# Tuning a nanobody against a bacterial mRNA interferase

The starting design is a 125-residue nanobody modelled against a bacterial mRNA interferase, with all three of its binding loops, the CDRs, touching the target.

Target sequence: MAEIEIWRGDIVLVDLSGALGGEKKNDASIGARPCVVVQNDGGNRASPLTIVAPLNDAKQYKGYPTQVQVTPQDGVQKDCIVDCGHLRNIDRDARIQKWLGRLSAAAMTRVNEALKASLGL

Starting nanobody: QVQLVESGGGSVQAGGSLRLSCAASGKTDDIFKMGWFRQAPGKEREGVAALLTQSGRTYYADSVKGRFTVSLDNAKNTVYLQMNSLKPEDTALYYCAAWAITGFDGDLVKIYIYWGQGTQVTVSA

Residues are numbered sequentially along each chain, without an antibody numbering scheme. In CDR1, F32 rests against target L13, Q97 and K98, while K33 forms a salt bridge with target E23. CDR2 lays L52 against target Q97, Q54 against target I4 and W99, and S55 against target I4, while its R57 and Y59 engage target D93. From CDR3, W99 meets target E23, F104 meets target Q77, and V109 covers target L13 and P34.

All structures here, and all verdicts on binding, come from computation rather than experiment. Each mutant is compared with the parent sequence, meaning the best design up to that point.

## L52F+Q54E

The model suggests that L52F+Q54E leaves affinity for the target far lower than before. In the parent sequence, L52 lies against target Q97, and Q54 hydrogen bonds to the backbone of target W99. The mutant has no reliable pose. A bulkier ring may crowd the target strand, and glutamate cannot donate a hydrogen bond as glutamine can, but the two effects cannot be separated. Neither mutation is kept.

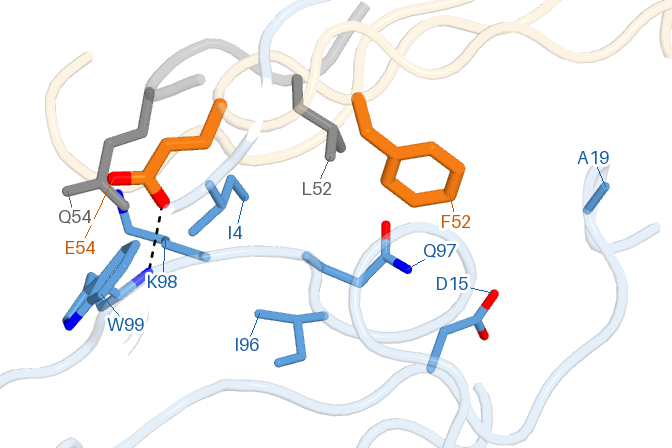
L52F+Q54E is shown near target I4, Q97 and W99, with old side chains gray, new ones orange and target residues blue. In every panel, a dashed line is a polar contact in that particular model; a bond that most other predictions lack is treated as absent in the text.

## F32L+R57N

What F32L+R57N does, basically, is sharply reduce predicted binding. Binder F32 spans the target strand residues L13, Q97 and K98, and binder R57 holds target D93 through a salt bridge and a hydrogen bond to its backbone. Leucine offers less surface and asparagine has no charge, so either could explain why the mutant cannot be placed with confidence. The parent sequence stays.

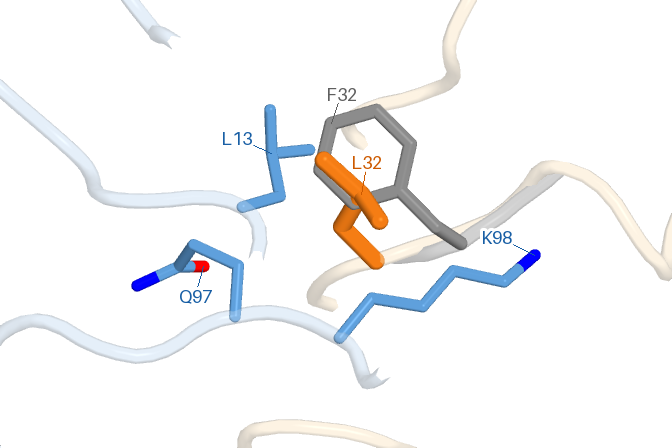
F32L is shown with target L13, Q97 and K98.

## L52Q

After L52Q, the computed affinity for the target is much lower. Leucine's nonpolar contact with target Q97 gives way to an uncertain binding mode, and the mutation is dropped. Although Q97 has a polar tip, the stem of its side chain is hydrocarbon, which may suit leucine better than another amide.

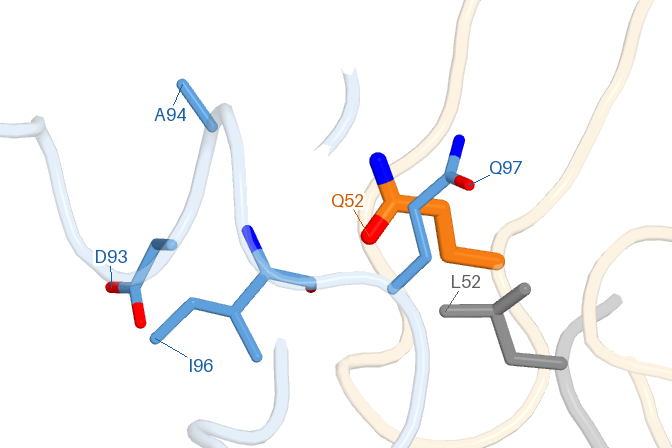
L52Q appears beside target D93, A94, I96 and Q97.

## W99K

The model suggests that W99K leaves affinity about where it was. The binder's tryptophan leans on target E23, whereas lysine forms a salt bridge with that loop residue and the nanobody shifts. The charge pair may simply compensate for the lost ring. With no clear gain, the parent sequence keeps tryptophan.

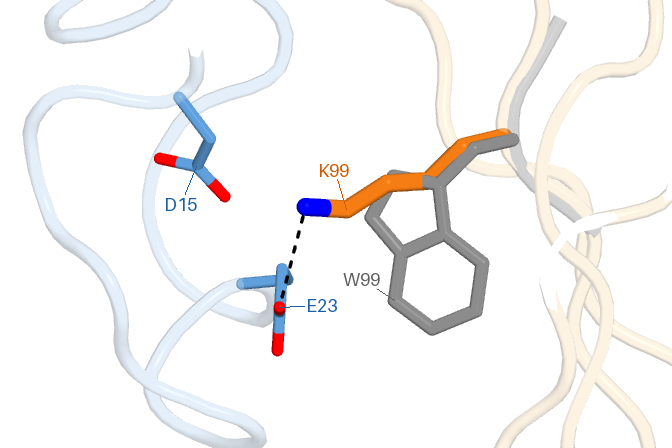
Binder mutation W99K is shown with target D15 and E23.

## I101L+D107Y

What I101L+D107Y does is boost predicted binding. In CDR3, D107 only grazes target R33, but Y107 lies against target L55, N56, D57 and K78 and hydrogen bonds to D57. Binder I101 brushes target L13, K98 and L100, whereas L101 settles on K98. Elsewhere, binder Q54 gains contact with target K98, and binder F104 with target P34 and L100.

Tyrosine plausibly suits this mixed patch because it offers both a broad ring and a hydroxyl, though the credit belongs to the pair. Both mutations enter the parent sequence.

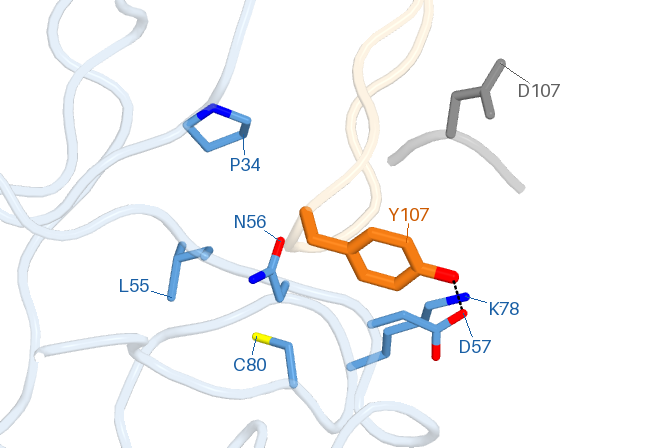
D107Y is shown near target L55, N56, D57 and K78, with the old binder laid onto the new pose.

## I111D

After I111D, the expected affinity is far lower. Binder I111 sits against target A28 and uses its backbone to hydrogen bond with target A28 and S29. The mutant yields no dependable pose and is set aside. Aspartate has the same backbone groups, so the trouble probably lies in side-chain fit, perhaps worsened by shielding a charge from water.

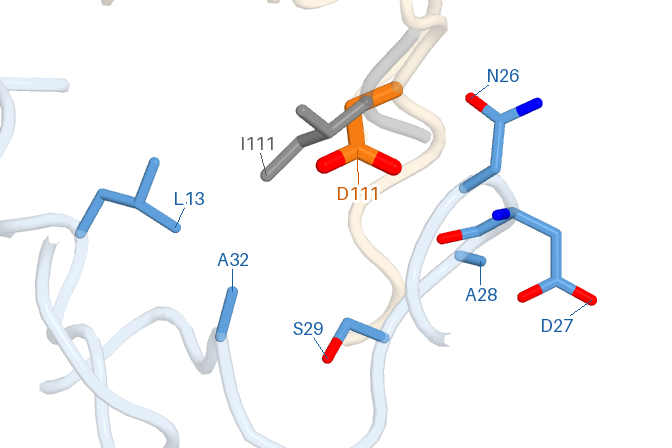
I111D appears with target D27, A28, S29 and A32.

## K33R+Y112K

The model suggests that K33R+Y112K leaves affinity higher than before. In the current parent sequence, K33 hydrogen bonds to target Q97 and the backbone of target A19, while Y112 touches target N26. In the mutant, R33 keeps only the Q97 bond, and K112 has no lasting contact.

These local changes do not explain the gain, but the nanobody also moves. Its framework residue F37 switches from target E23 to A28, its E44 hydrogen bonds to target N26, and its W99 bonds to the backbone of target A28. Binder Q54 and Y59 give up contacts with target K98 and A19, respectively. The benefit may come from this new seating, and both mutations are carried forward.

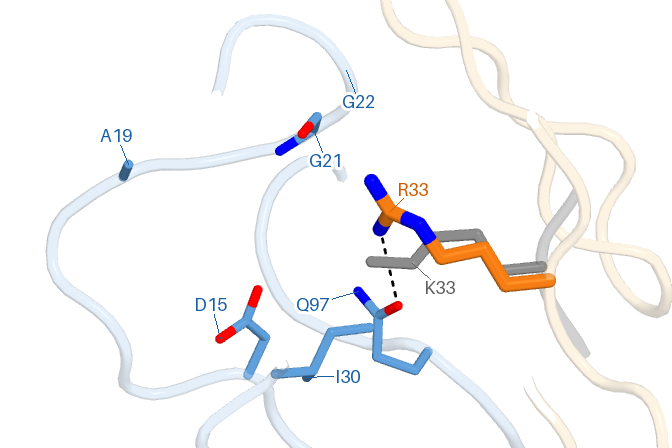
K33R is shown among target D15, A19, I30 and Q97.

## R33W+I113Y

What R33W+I113Y does is greatly weaken modelled binding. It replaces the arginine that bonds to target Q97 and the isoleucine that rests on target A28, and no convincing complex emerges. Either large ring could be too bulky for its site. The parent sequence is unchanged.

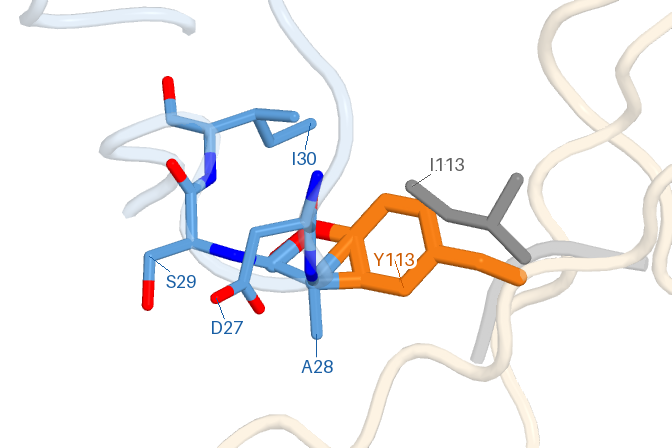
I113Y appears alongside target D27, A28, S29 and I30.

## L52P+I113N

After L52P+I113N, predicted affinity is much lower. Binder L52 and I113 supply nonpolar contact with target Q97 and A28, respectively, and the mutant's placement is uncertain. Proline may distort CDR2 as well as removing leucine's contact, although the asparagine could also contribute. Both mutations are discarded.

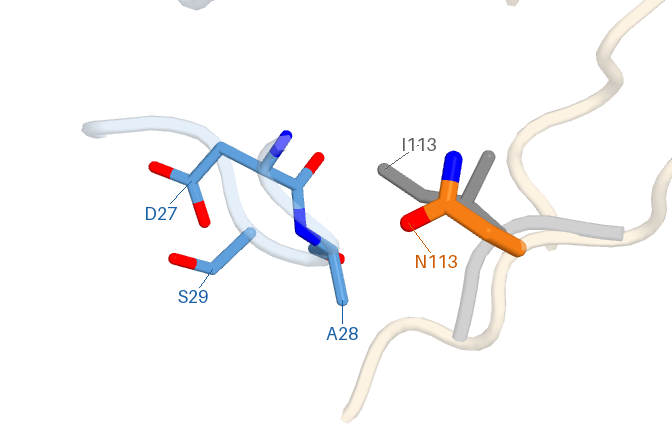
I113N is shown with target D27, A28 and S29.

## F104Y+I113P

The model suggests that F104Y+I113P leaves affinity roughly unchanged. Binder Y104 preserves phenylalanine's contacts with target P34, Q77 and L100 and adds a hydrogen bond to Q77. Binder P113 loses isoleucine's steady contact with target A28. A gain and a loss may cancel, or both may be minor. The parent sequence is retained.

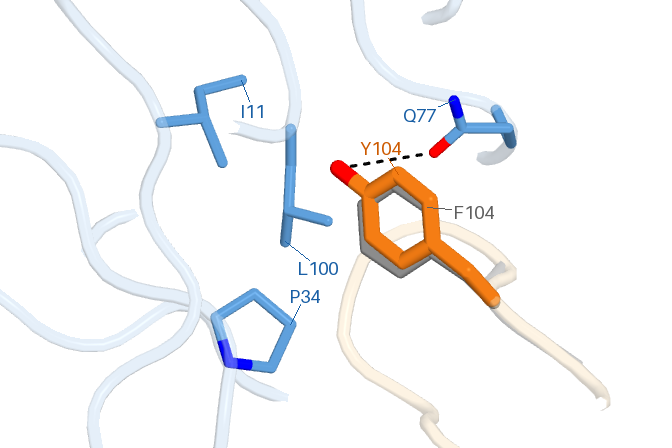
F104Y is shown with target I11, P34, Q77 and L100.

## L52M

What L52M does, basically, is cut predicted binding steeply. Methionine still touches target Q97, but hydrogen bonds from binder R33 to target Q97 and from binder E44 to target N26 disappear. A new bond from binder Y59 to the backbone of target A94 apparently does not compensate. Since methionine is also hydrophobic, leucine's branched shape seems to matter, and L52 stays.

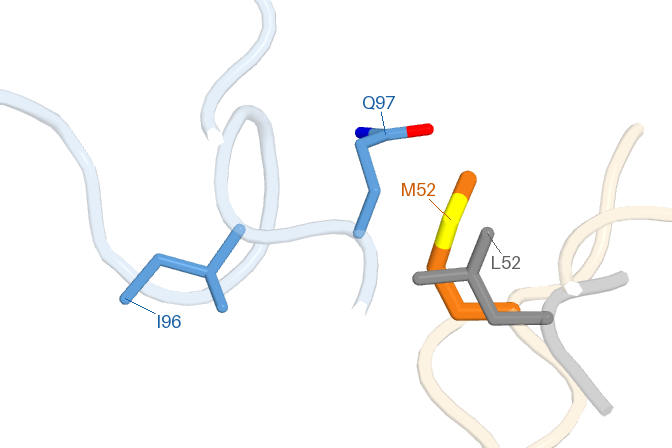
L52M appears next to target I96 and Q97.

## R33N+A50S

After R33N+A50S, the computed affinity is far lower. Binder R33 hydrogen bonds to target Q97, while binder A50 has no persistent target contact. The mutant lacks a trustworthy pose and is not kept. Asparagine may be too short to reach Q97, or serine may disturb the nanobody's own packing.

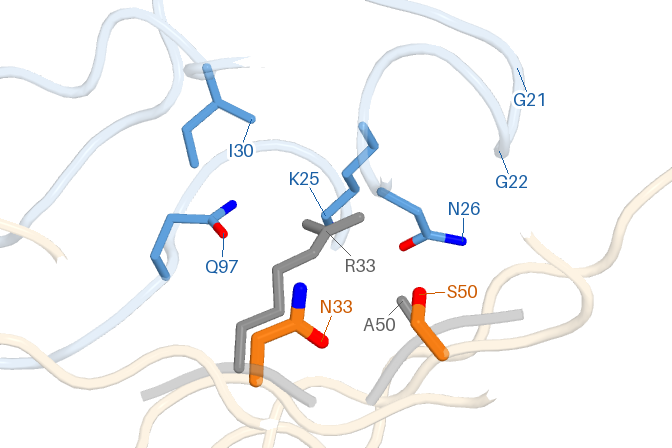
R33N+A50S is shown near target G22, K25, I30 and Q97.

## D105S+Y107G

The model suggests that D105S+Y107G leaves affinity about where it was. Binder D105 forms a salt bridge with target K78, and binder Y107 now covers target L55, N56, D57, K78 and C80, hydrogen bonding to D57 and K78. Serine and glycine only skim the target, and binder F104 loses contact with target P34.

The contacts do not explain why this costs so little, and the result cautions against crediting the earlier gain to Y107 alone. The parent sequence keeps D105 and Y107.

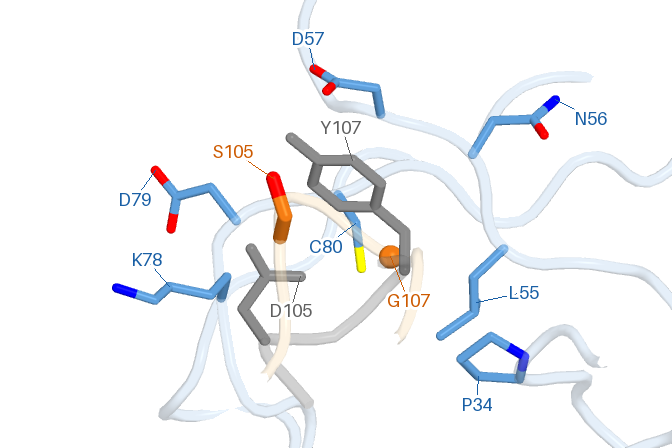
D105S+Y107G appears with target L55, N56, D57, K78 and C80.

## A50R+L52G

What A50R+L52G does is reduce expected binding by a wide margin. Binder R50, replacing an alanine without steady contact, hardly reaches target E23, and G52 loses leucine's hold on target Q97. Hydrogen bonds also vanish between binder E44 and target N26, binder Q54 and target W99, and binder Y59 and target D93.

New contacts, including a salt bridge from binder R33 to target D15, do not rescue the mutant, which is dropped. Removing leucine may loosen CDR2, though the added arginine could share the blame.

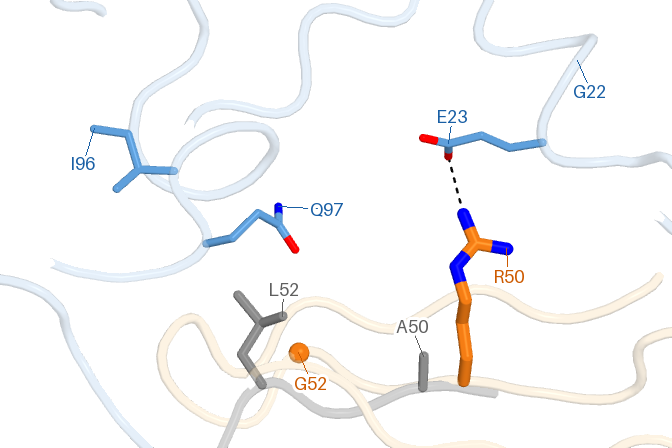
A50R+L52G is shown with target G22, E23, I96 and Q97.

## I111F

After I111F, the predicted affinity is much lower. In this parent sequence, I111 makes only glancing contact with target I30 and A32, yet phenylalanine leaves the complex without a reliable arrangement. Such light contacts do not account for the loss. As aspartate also fares badly, isoleucine may help shape CDR3, and it is retained.

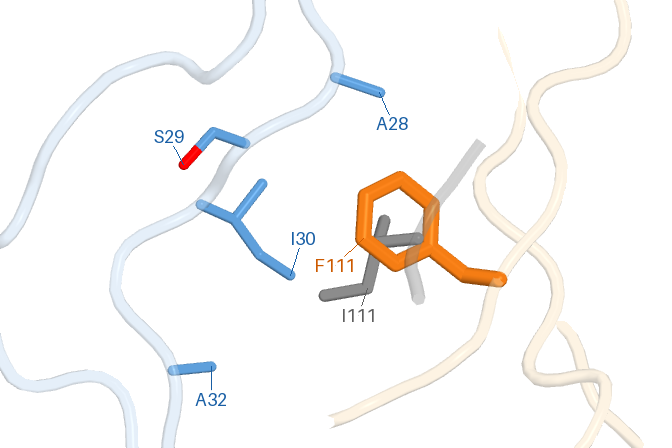
I111F appears near target A28, S29, I30 and A32.

## S55L

The model suggests that S55L leaves affinity higher than before. Binder S55 by now touches target E3. Leucine instead nestles against target I4, I96, Q97 and K98, and its backbone hydrogen bonds to that of I4. The larger nonpolar side chain probably fills space between the target's N-terminal segment and the strand carrying Q97. This mutation is kept.

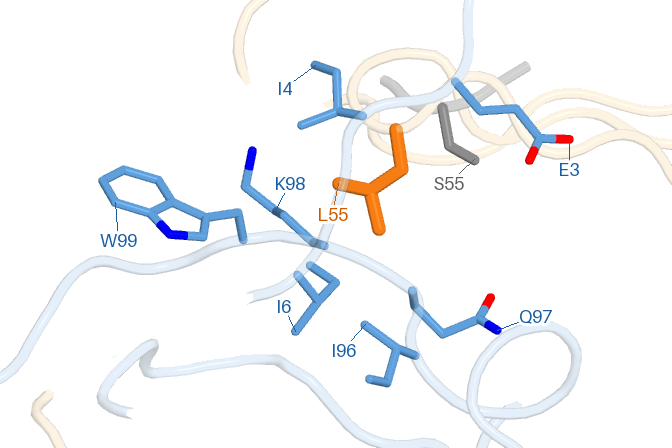
S55L is shown among target E3, I4, I96, Q97 and K98.

## The resulting design

The best design overall carries K33R+S55L+I101L+D107Y+Y112K. It has a confidently modelled interface and is predicted to bind far better than the starting nanobody.

Final sequence: QVQLVESGGGSVQAGGSLRLSCAASGKTDDIFRMGWFRQAPGKEREGVAALLTQLGRTYYADSVKGRFTVSLDNAKNTVYLQMNSLKPEDTALYYCAAWALTGFDGYLVKIKIYWGQGTQVTVSA

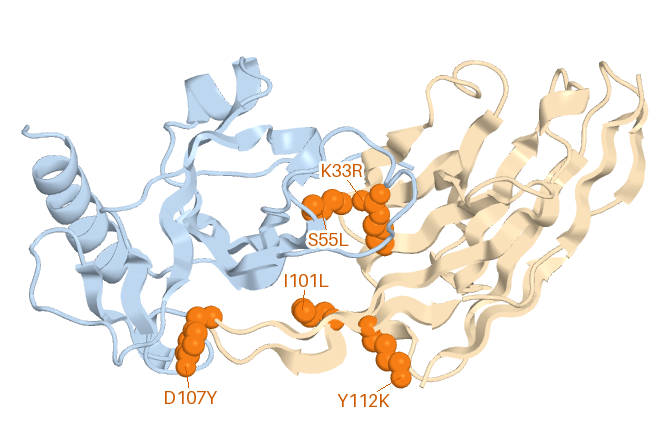
The whole final complex is shown with the target pale blue, the binder pale orange and side chains that differ from the start as orange spheres.

## What this target wants from a binder

The predictions favor a close fit around target Q97 and K98. Binder F32, L52, L55 and L101 supply aromatic and aliphatic surface there, while binder R33 hydrogen bonds to Q97. Single mutations give the clearest support to leucine at binder positions 52 and 55. Around this core, binder Q54 bonds to the backbone of target W99, and binder R57 pairs its positive charge with target E3 and D93.

Further out, binder F37, W99, I113 and W115 gather around target A28, binder F104 and V109 meet target P34, and binder D105 and Y107 engage target K78. These regions appear more tolerant: W99K, F104Y+I113P and D105S+Y107G each leave predicted binding near that of their parent sequence.

The predictions argue against replacing binder L52, even with methionine, and against aspartate or phenylalanine in place of binder I111. They also disfavor F32L, Q54E, R57N, R33W and R33N, though each is seen only alongside another mutation. The favored binder keeps branched nonpolar side chains at positions 52, 55 and 111, an aromatic ring at 32, and long hydrogen bond donors at 33, 54 and 57.